Client: The target is a DUF6265 domain-containing protein from Alphaproteobacteria, and the binder is a nanobody.

Target: MKRLAALLLIAGCTSAPSSAREASLDWLTGCWENADDSYREVWSPSEQGYYFGYAVSLKDGAVSFFEQTRIDPGPPAVFNAYPAGKGLSPFPEISRTDTSISFAEPAHDYPQLIVYRKTEAGLSARISLEDGSSAQDFDFAPCPIPR

Starting design: EVQLVESGGGLVQPGGSLRLSCAASGRTSSIIIMAWYRQAPGKGRELVAGIIGGTHTVYADSVKGRFTISRDNAKNTLYLQMNSLRPEDTAVYYCAALLRPIWEDYLKDPNYLDYWGQGTLVTVSS

The two are predicted to dock like this:
């Protein structure tokens, strides 16, 4: 374990603005799947600023791993993960743009930094240490909701 | 698909040293995590040491300062240097790998690892 107005259309705000609207995370919603169909993330539409989700890994046609996720509204928004239903330290948002959001918890062992970005092909995620080292990148394309 | 093959186990006296190797083959460029687990008789499988993202190392408290994990990316081989061995280090040691992100805290649960070797026995006895 281990640290977390007023904006005039400026990404990366570190203070609570008094009247500026935050960029929506609606671009995160939907089904997202990696190239070999072995890992899937699903994010709900907004519910009063909350986004609910899950991730599933498949091996030989069976679920080998799952986690539940939740983003609490801000400011700052907070990323929460529940691998197999067991909670971890929350990750407060440190910056946002119209197409990206970054969450950090420097006191966590690994990862310490989580970045989601809307891409032309779909969605990308990066996890790393706070300084960007030990980074892992994941590229996703849209998928149909599983039956 | 990833295949993992351990070697280097054996019988050693208390205070001795061993070096375990784990050769990885298949989709090795996709491996995000490699780790060593061990299972003593009558006990569950427990994390010994792991490497996440190529450089970030994790150790169980019981082995810190005595064991060193390392990975040779050119050879696709994971190593565990075990020094100052104790009778309680006696176990079957398993190499494991994962091709997706995971939270470090969840390495303690071996059910989250996808690929496993067959194990190599380490016996520490006089």
């Amino acid at each position: 374990m281990k640290r977390l107005a007023a904006l005039l259309l400026i990404a990366g705000c570190t203070s609570a603005p008094s009247s500026a609207r935050e960029a929506s995370l609606d671009w995160l919603t939907g089904c997202w799947e990696n190239a070999d169909d072995s890992y899937r993330e699903v994010w709900s539409p907004s519910e009063q600023g909350y986004y609910f989700g899950y991730a599933v890994s498949l091996k030989d046609g069976a679920v080998s791993f799952f986690e539940q996720t939740r983003i609490d509204p801000g400011p700052p928004a907070v990323f929460n993960a529940y691998p197999a239903g067991k909670g971890l330290s929350p990750f407060p948002e440190i910056s946002r743009t119209d197409t990206s959001i970054s969450f950090a918890e420097p006191a966590h062992d690994y990862p310490q930094l989580i970045v989601y970005r809307k891409t032309e092909a779909g969605l990308s995620a990066r996890i790393s240490l706070e300084d960007g080292s030990s980074a892992q990148d994941f590229d996703f394309a849209p998928c149909p909701i599983p039956r | 698909e990833v295949q993992l093959v351990e070697s280097g186990g054996g019988l050693v006296q208390p205070g001795g040293s061993l070096r375990l190797s784990c050769a990885a083959s298949g989709r090795t460029s996709s491996i995000i995590i490699m780790a060593w687990y061990r299972q003593a008789p009558g006990k569950g499988r427990e994390l010994v040491a792991g490497i996440i993202g190529g450089t970030h190392t994790v150790y169980a408290d019981s082995v810190k300062g005595r064991f060193t994990i390392s990975r040779d990316n050119a050879k696709n081989t994971l190593y565990l240097q075990m020094n100052s061995l104790r009778p309680e280090d006696t176990a079957v040691y398993y190499c494991a790998a994962l091709l997706r992100p995971i939270w470090e805290d969840y390495l303690k649960d071996p059910n989250y690892l996808d690929y496993w070797g067959q194990g190599t026995l380490v016996t520490v006895s006089s």

How do they sit together?

Consultant: Every structure and binding effect here is computed, and none is an experimental result. Numbering runs sequentially along each chain, without an antibody scheme.

The binder's CDR3 lies across the target's strands and adjoining loops, from Phe65 to Tyr110 and Phe138. CDR2 also meets Tyr110, along with Ser134. In CDR1, Arg27 forms a salt bridge with target Asp36.

Client: What does T55G do? Thr55, in CDR2, hydrogen-bonds to target Ser134.

Consultant: Predicted binding is about the same, so the start remains the working design. Glycine only grazes Ser134, suggesting that the hydrogen bond adds little overall.

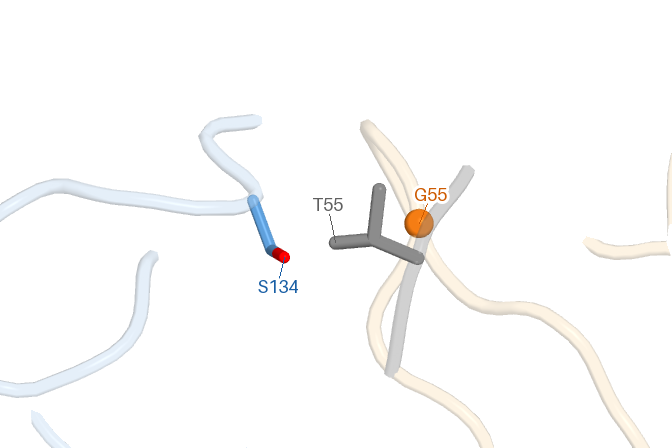
T55G beside target Ser134, with the old side chain gray, the new one orange and target residues blue. In every panel, a dashed line is a polar contact in that particular model; the text goes by what most predictions agree on, which may be fewer bonds.

Client: And W103Q in CDR3? Trp103 hydrogen-bonds to target Glu67 and sits among Phe79, Ala81, Pro83, Leu88, Phe91, His108 and Pro111.

Consultant: That candidate is predicted to bind more weakly and is set aside. Glutamine makes only faint contact with target Ala81, Phe91, Tyr110 and Pro111. It is probably too small and polar for this largely hydrophobic pocket.

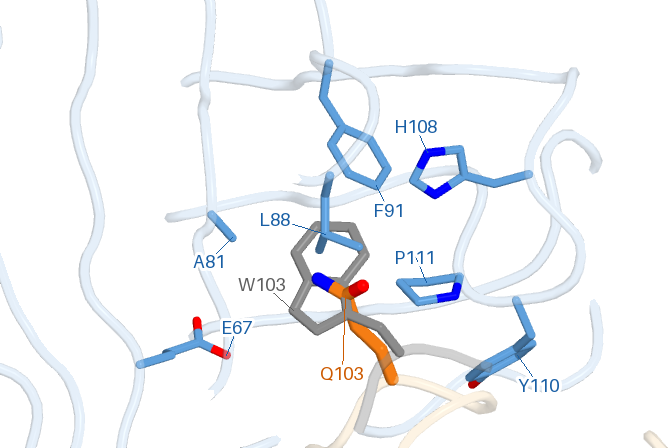
W103Q with target residues including Glu67, Ala81, Phe91 and Pro111.

Client: What about D105E? Asp105, in CDR3, lies near another negative charge, target Asp109.

Consultant: The mutation is predicted to boost binding and enters the working design. Glu105 rests against target Leu88 and His108 and hydrogen-bonds to the histidine. Its extra methylene probably carries the charge away from Asp109 and within reach of a better partner.

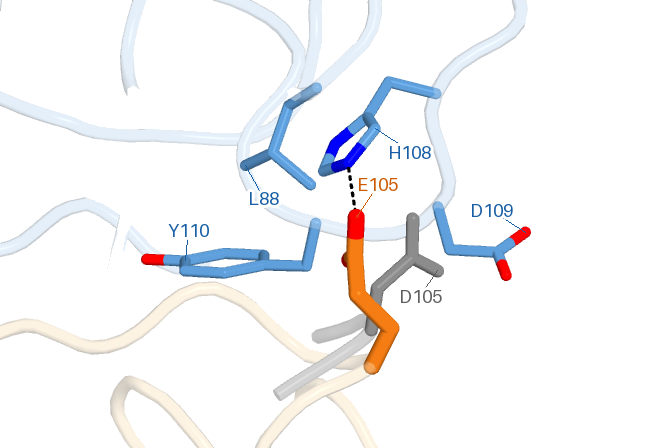
D105E with target Leu88, His108, Asp109 and Tyr110.

Client: Arg100, in CDR3, hydrogen-bonds to target Ser57 and leans on it and Phe65. How does R100Q compare?

Consultant: It ranks about level, so arginine stays. Glutamine still touches Ser57 but loses the hydrogen bond and the Phe65 contact, which suggests that neither is decisive.

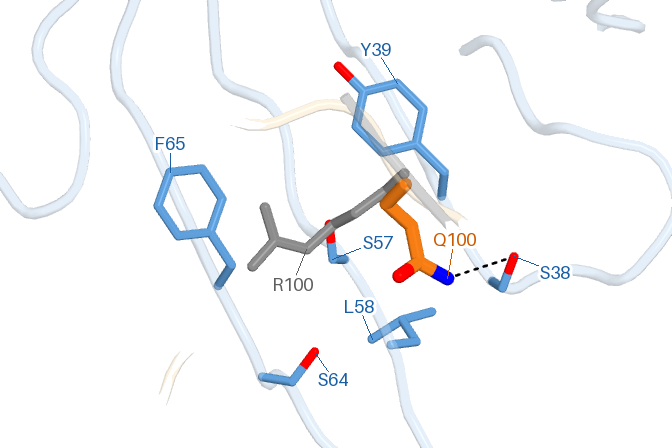
R100Q with target residues including Tyr39, Ser57 and Phe65.

Client: In CDR1, Ile32 lies against target Gln136 and Phe138. What happens with I32H?

Consultant: No real change in binding is expected, and isoleucine is kept. Histidine meets the same strand residues, so this spot seems to accept a polar ring as readily as a branched hydrocarbon.

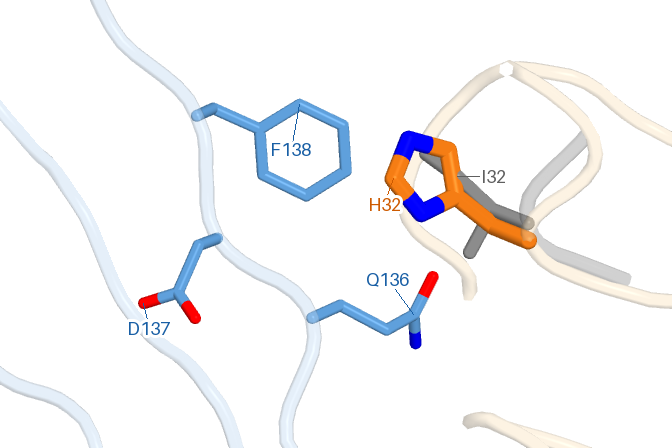
I32H beside target Gln136, Asp137 and Phe138.

Client: And Y112A? Tyr112, in CDR3, contacts target Phe65 and Ala84.

Consultant: Predicted binding holds steady, and the working design is unchanged. Alanine scarcely reaches Phe65, but binder Tyr106 now settles against that ring, possibly making up for the loss.

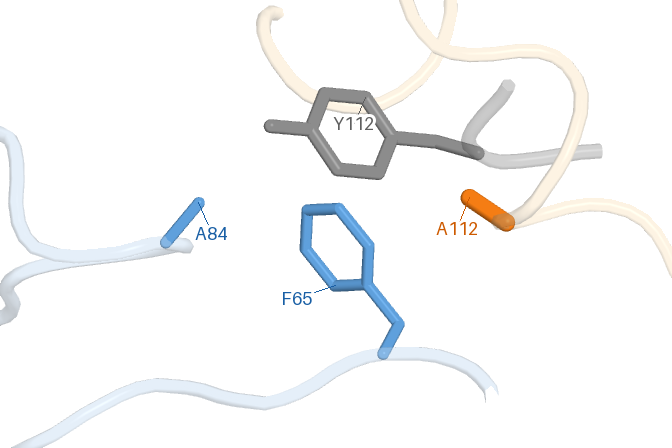
Y112A beside target Phe65 and Ala84.

Client: In the working design, CDR3's Tyr106 rests on target Pro83 and hydrogen-bonds to its backbone. What does Y106R do?

Consultant: It is expected to hurt and is dropped. Arginine keeps the Pro83 contact without the hydrogen bond, and binder Asp114 no longer packs against target Lys59. A flexible, charged chain may suit the proline less well than a flat aromatic ring, particularly with the target's positive Lys86 nearby.

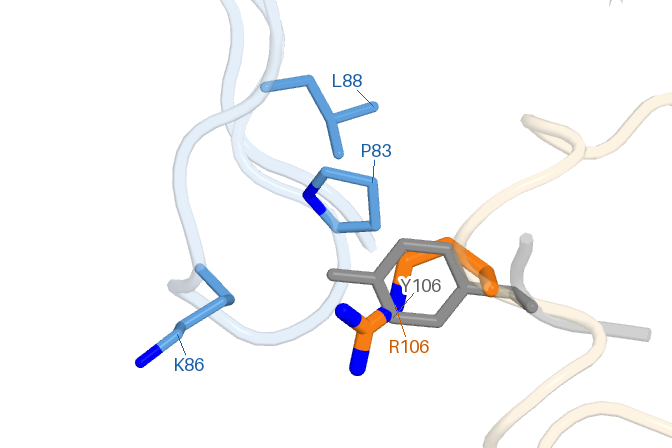
Y106R with target Pro83, Lys86 and Leu88.

Client: What about W103K, where the tryptophan occupies the pocket and bonds to target Glu67?

Consultant: This candidate ranks far worse, so Trp103 stays. The predictions give no reliable bound arrangement, leaving no new contacts to interpret. Lysine could in principle pair with Glu67, but burying a charge among hydrophobic residues while losing the indole ring is probably too costly.

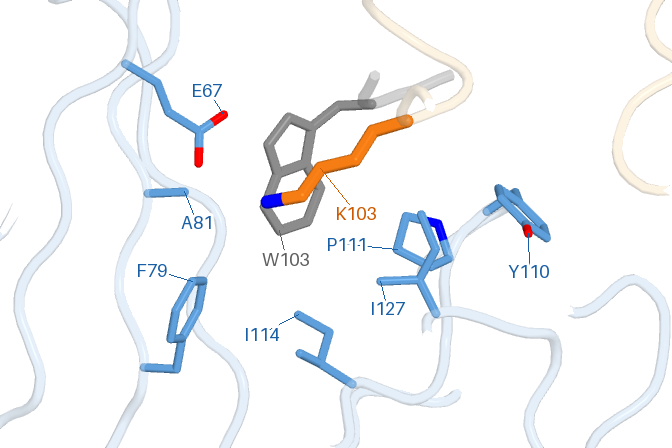
W103K with target residues including Glu67, Phe79, Pro111 and Ile114.

Client: How does I32E fare, putting an acid where isoleucine meets target Gln136 and Phe138?

Consultant: It ranks much the same and is not carried forward. Glutamate only brushes Gln136. Elsewhere, binder Pro101 and Ile102 pick up contacts with Gln136, and Tyr106 reaches target Phe65. Meanwhile Pro101 loses target Tyr39, and Trp103 loses its Glu67 bond and Pro83 contact. These shifts may cancel out.

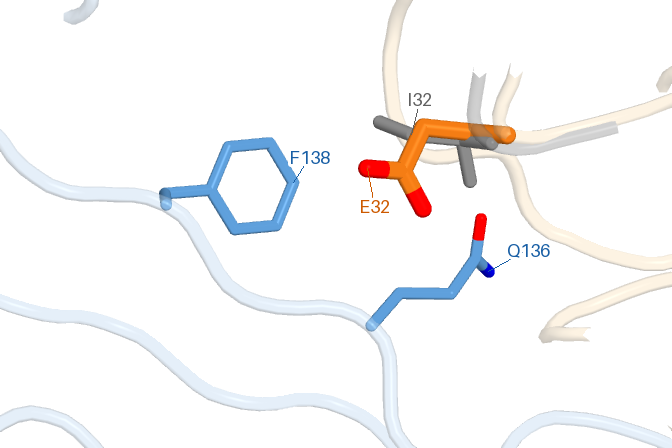
I32E beside target Gln136 and Phe138.

Client: And I32S, with a small polar side chain facing those same target residues?

Consultant: Binding is predicted to be essentially unchanged, so Ile32 remains. Serine hardly meets Gln136. Binder Trp103 again lets go of target Glu67 and Pro83, while Tyr106 moves its hydrogen bond from the Pro83 backbone to Glu67 and gains Phe65. With such different replacements tolerated, position 32 probably contributes little.

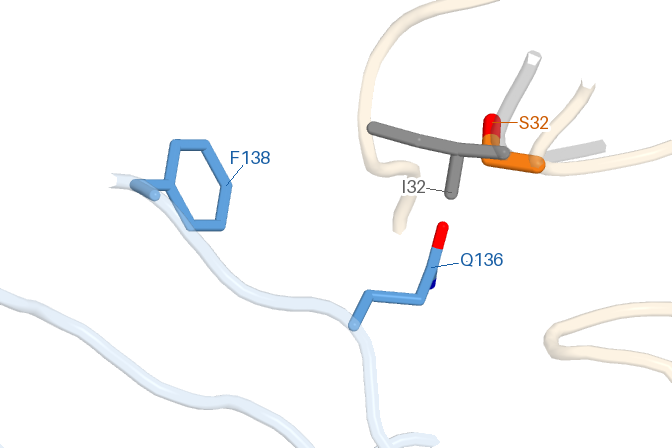
I32S beside target Gln136 and Phe138.

Client: Binder Glu105 touches target Leu88 and His108, hydrogen-bonding to the latter. What comes of E105H?

Consultant: It is expected neither to help nor to hurt, and glutamate is retained. Histidine keeps only the Leu88 contact. The earlier gain may therefore owe more to reaching Leu88, or to easing repulsion from Asp109, than to the His108 bond.

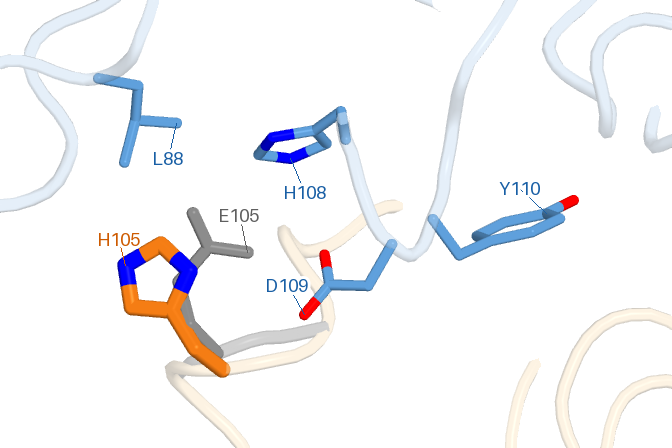
E105H with target Leu88, His108, Asp109 and Tyr110.

Client: What about Y106W, replacing the tyrosine that lies on target Pro83 and bonds to its backbone?

Consultant: This candidate is predicted to bind more tightly and becomes the working design. Trp106 gives up the hydrogen bond but spreads across target Phe65, Pro83, Ala84 and Lys86. The broader ring probably covers more nonpolar surface, and a preference for aromatic packing would also fit the arginine result.

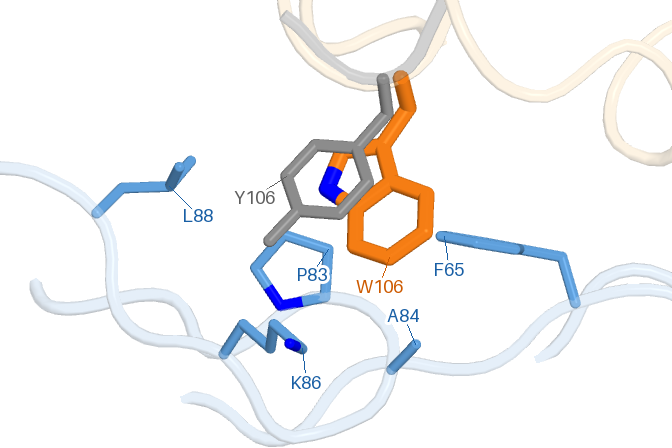
Y106W with target Phe65, Pro83, Ala84, Lys86 and Leu88.

Client: Pro101, in CDR3, sits against target Tyr39 and Phe138. How does P101F rank?

Consultant: It comes out roughly even, so proline stays. Phenylalanine contacts target Pro111 and Ile127 instead, and binder Ile102 gains target Phe65. This looks like an exchange of one hydrophobic patch for another of similar value.

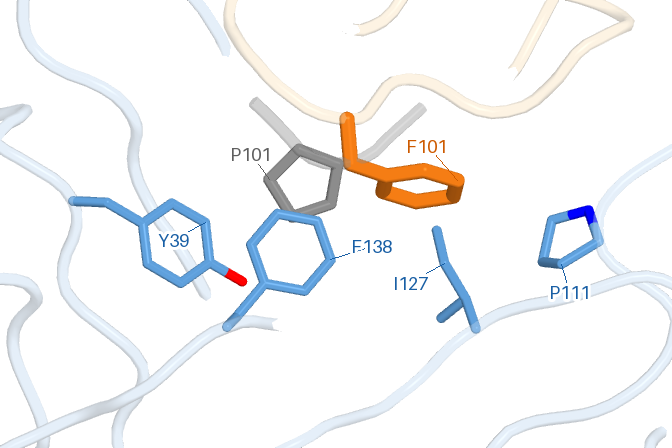
P101F with target Tyr39, Pro111, Ile127 and Phe138.

Client: And H56S? His56, in CDR2, lies against target Tyr110 and Leu129, with a backbone hydrogen bond to Ser134.

Consultant: The mutation is predicted to diminish binding sharply, and histidine is kept. Serine still touches Tyr110, but the Leu129 contact and the Ser134 bond are gone. The histidine ring probably bridges these target loops and helps hold its own backbone in position.

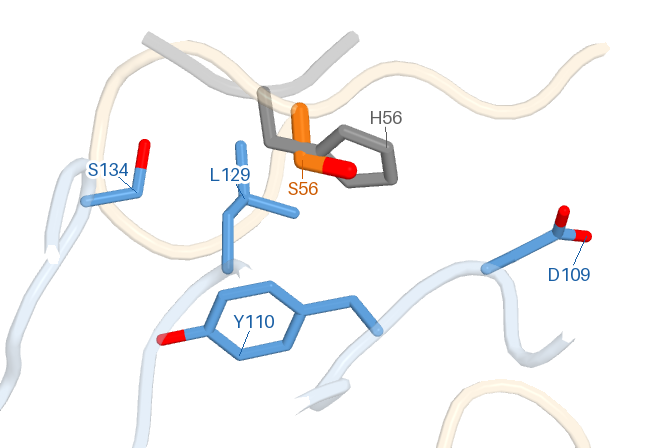
H56S with target Asp109, Tyr110, Leu129 and Ser134.

Client: What does T55G do now that the binder carries Glu105 and Trp106? Thr55 still hydrogen-bonds to target Ser134.

Consultant: Here it is expected to help, and it joins the working design. Glycine again only skims Ser134, but over in CDR3, Asp114 gains a hydrogen bond to target Ser64 and Tyr115 meets target Lys59. Glycine's flexibility may let the nanobody settle differently, although the local contacts do not explain why it helps only in this background. A mutation that is neutral in one sequence need not be neutral in another.

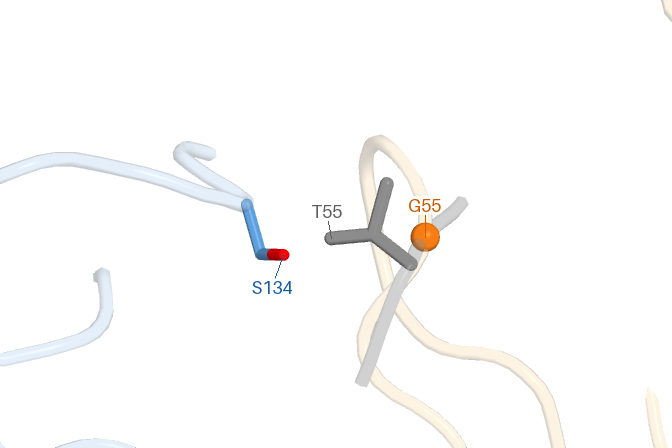
T55G beside target Ser134.

Client: Which candidate is best overall?

Consultant: The one combining T55G, D105E and Y106W. It ranks far better than the start, and its interface is predicted with confidence.

Final design: EVQLVESGGGLVQPGGSLRLSCAASGRTSSIIIMAWYRQAPGKGRELVAGIIGGGHTVYADSVKGRFTISRDNAKNTLYLQMNSLRPEDTAVYYCAALLRPIWEEWLKDPNYLDYWGQGTLVTVSS

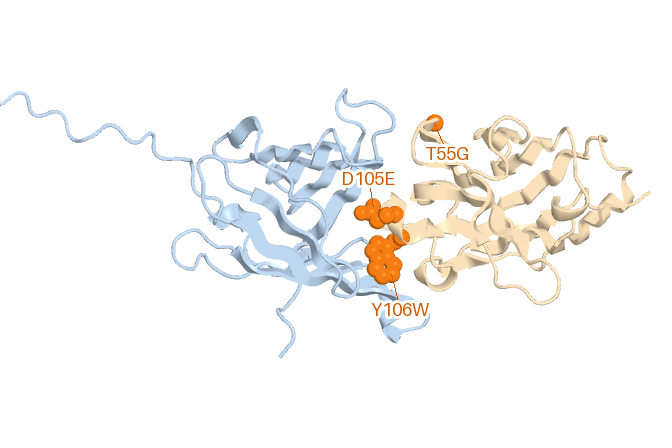
The whole final complex, with the target pale blue, the binder pale orange and side chains that differ from the start as orange spheres.

Client: So what does this target want from a binder?

Consultant: The predictions favor rings at the main contact points: Trp103 in the hydrophobic pocket beside target Glu67, His56 against target Tyr110 and Leu129, and a broad aromatic at binder position 106 over target Phe65 and Pro83. At position 105 they prefer a side chain that reaches target Leu88, such as glutamate or histidine, to an aspartate near Asp109. Glycine is favored at position 55 in the design carrying Glu105 and Trp106.

Binder positions 32, 100, 101 and 112 tolerate the individual replacements tried, without predicted gain. The changes to avoid, by these predictions, are glutamine or especially lysine at 103, arginine at 106, and shrinking His56 to serine.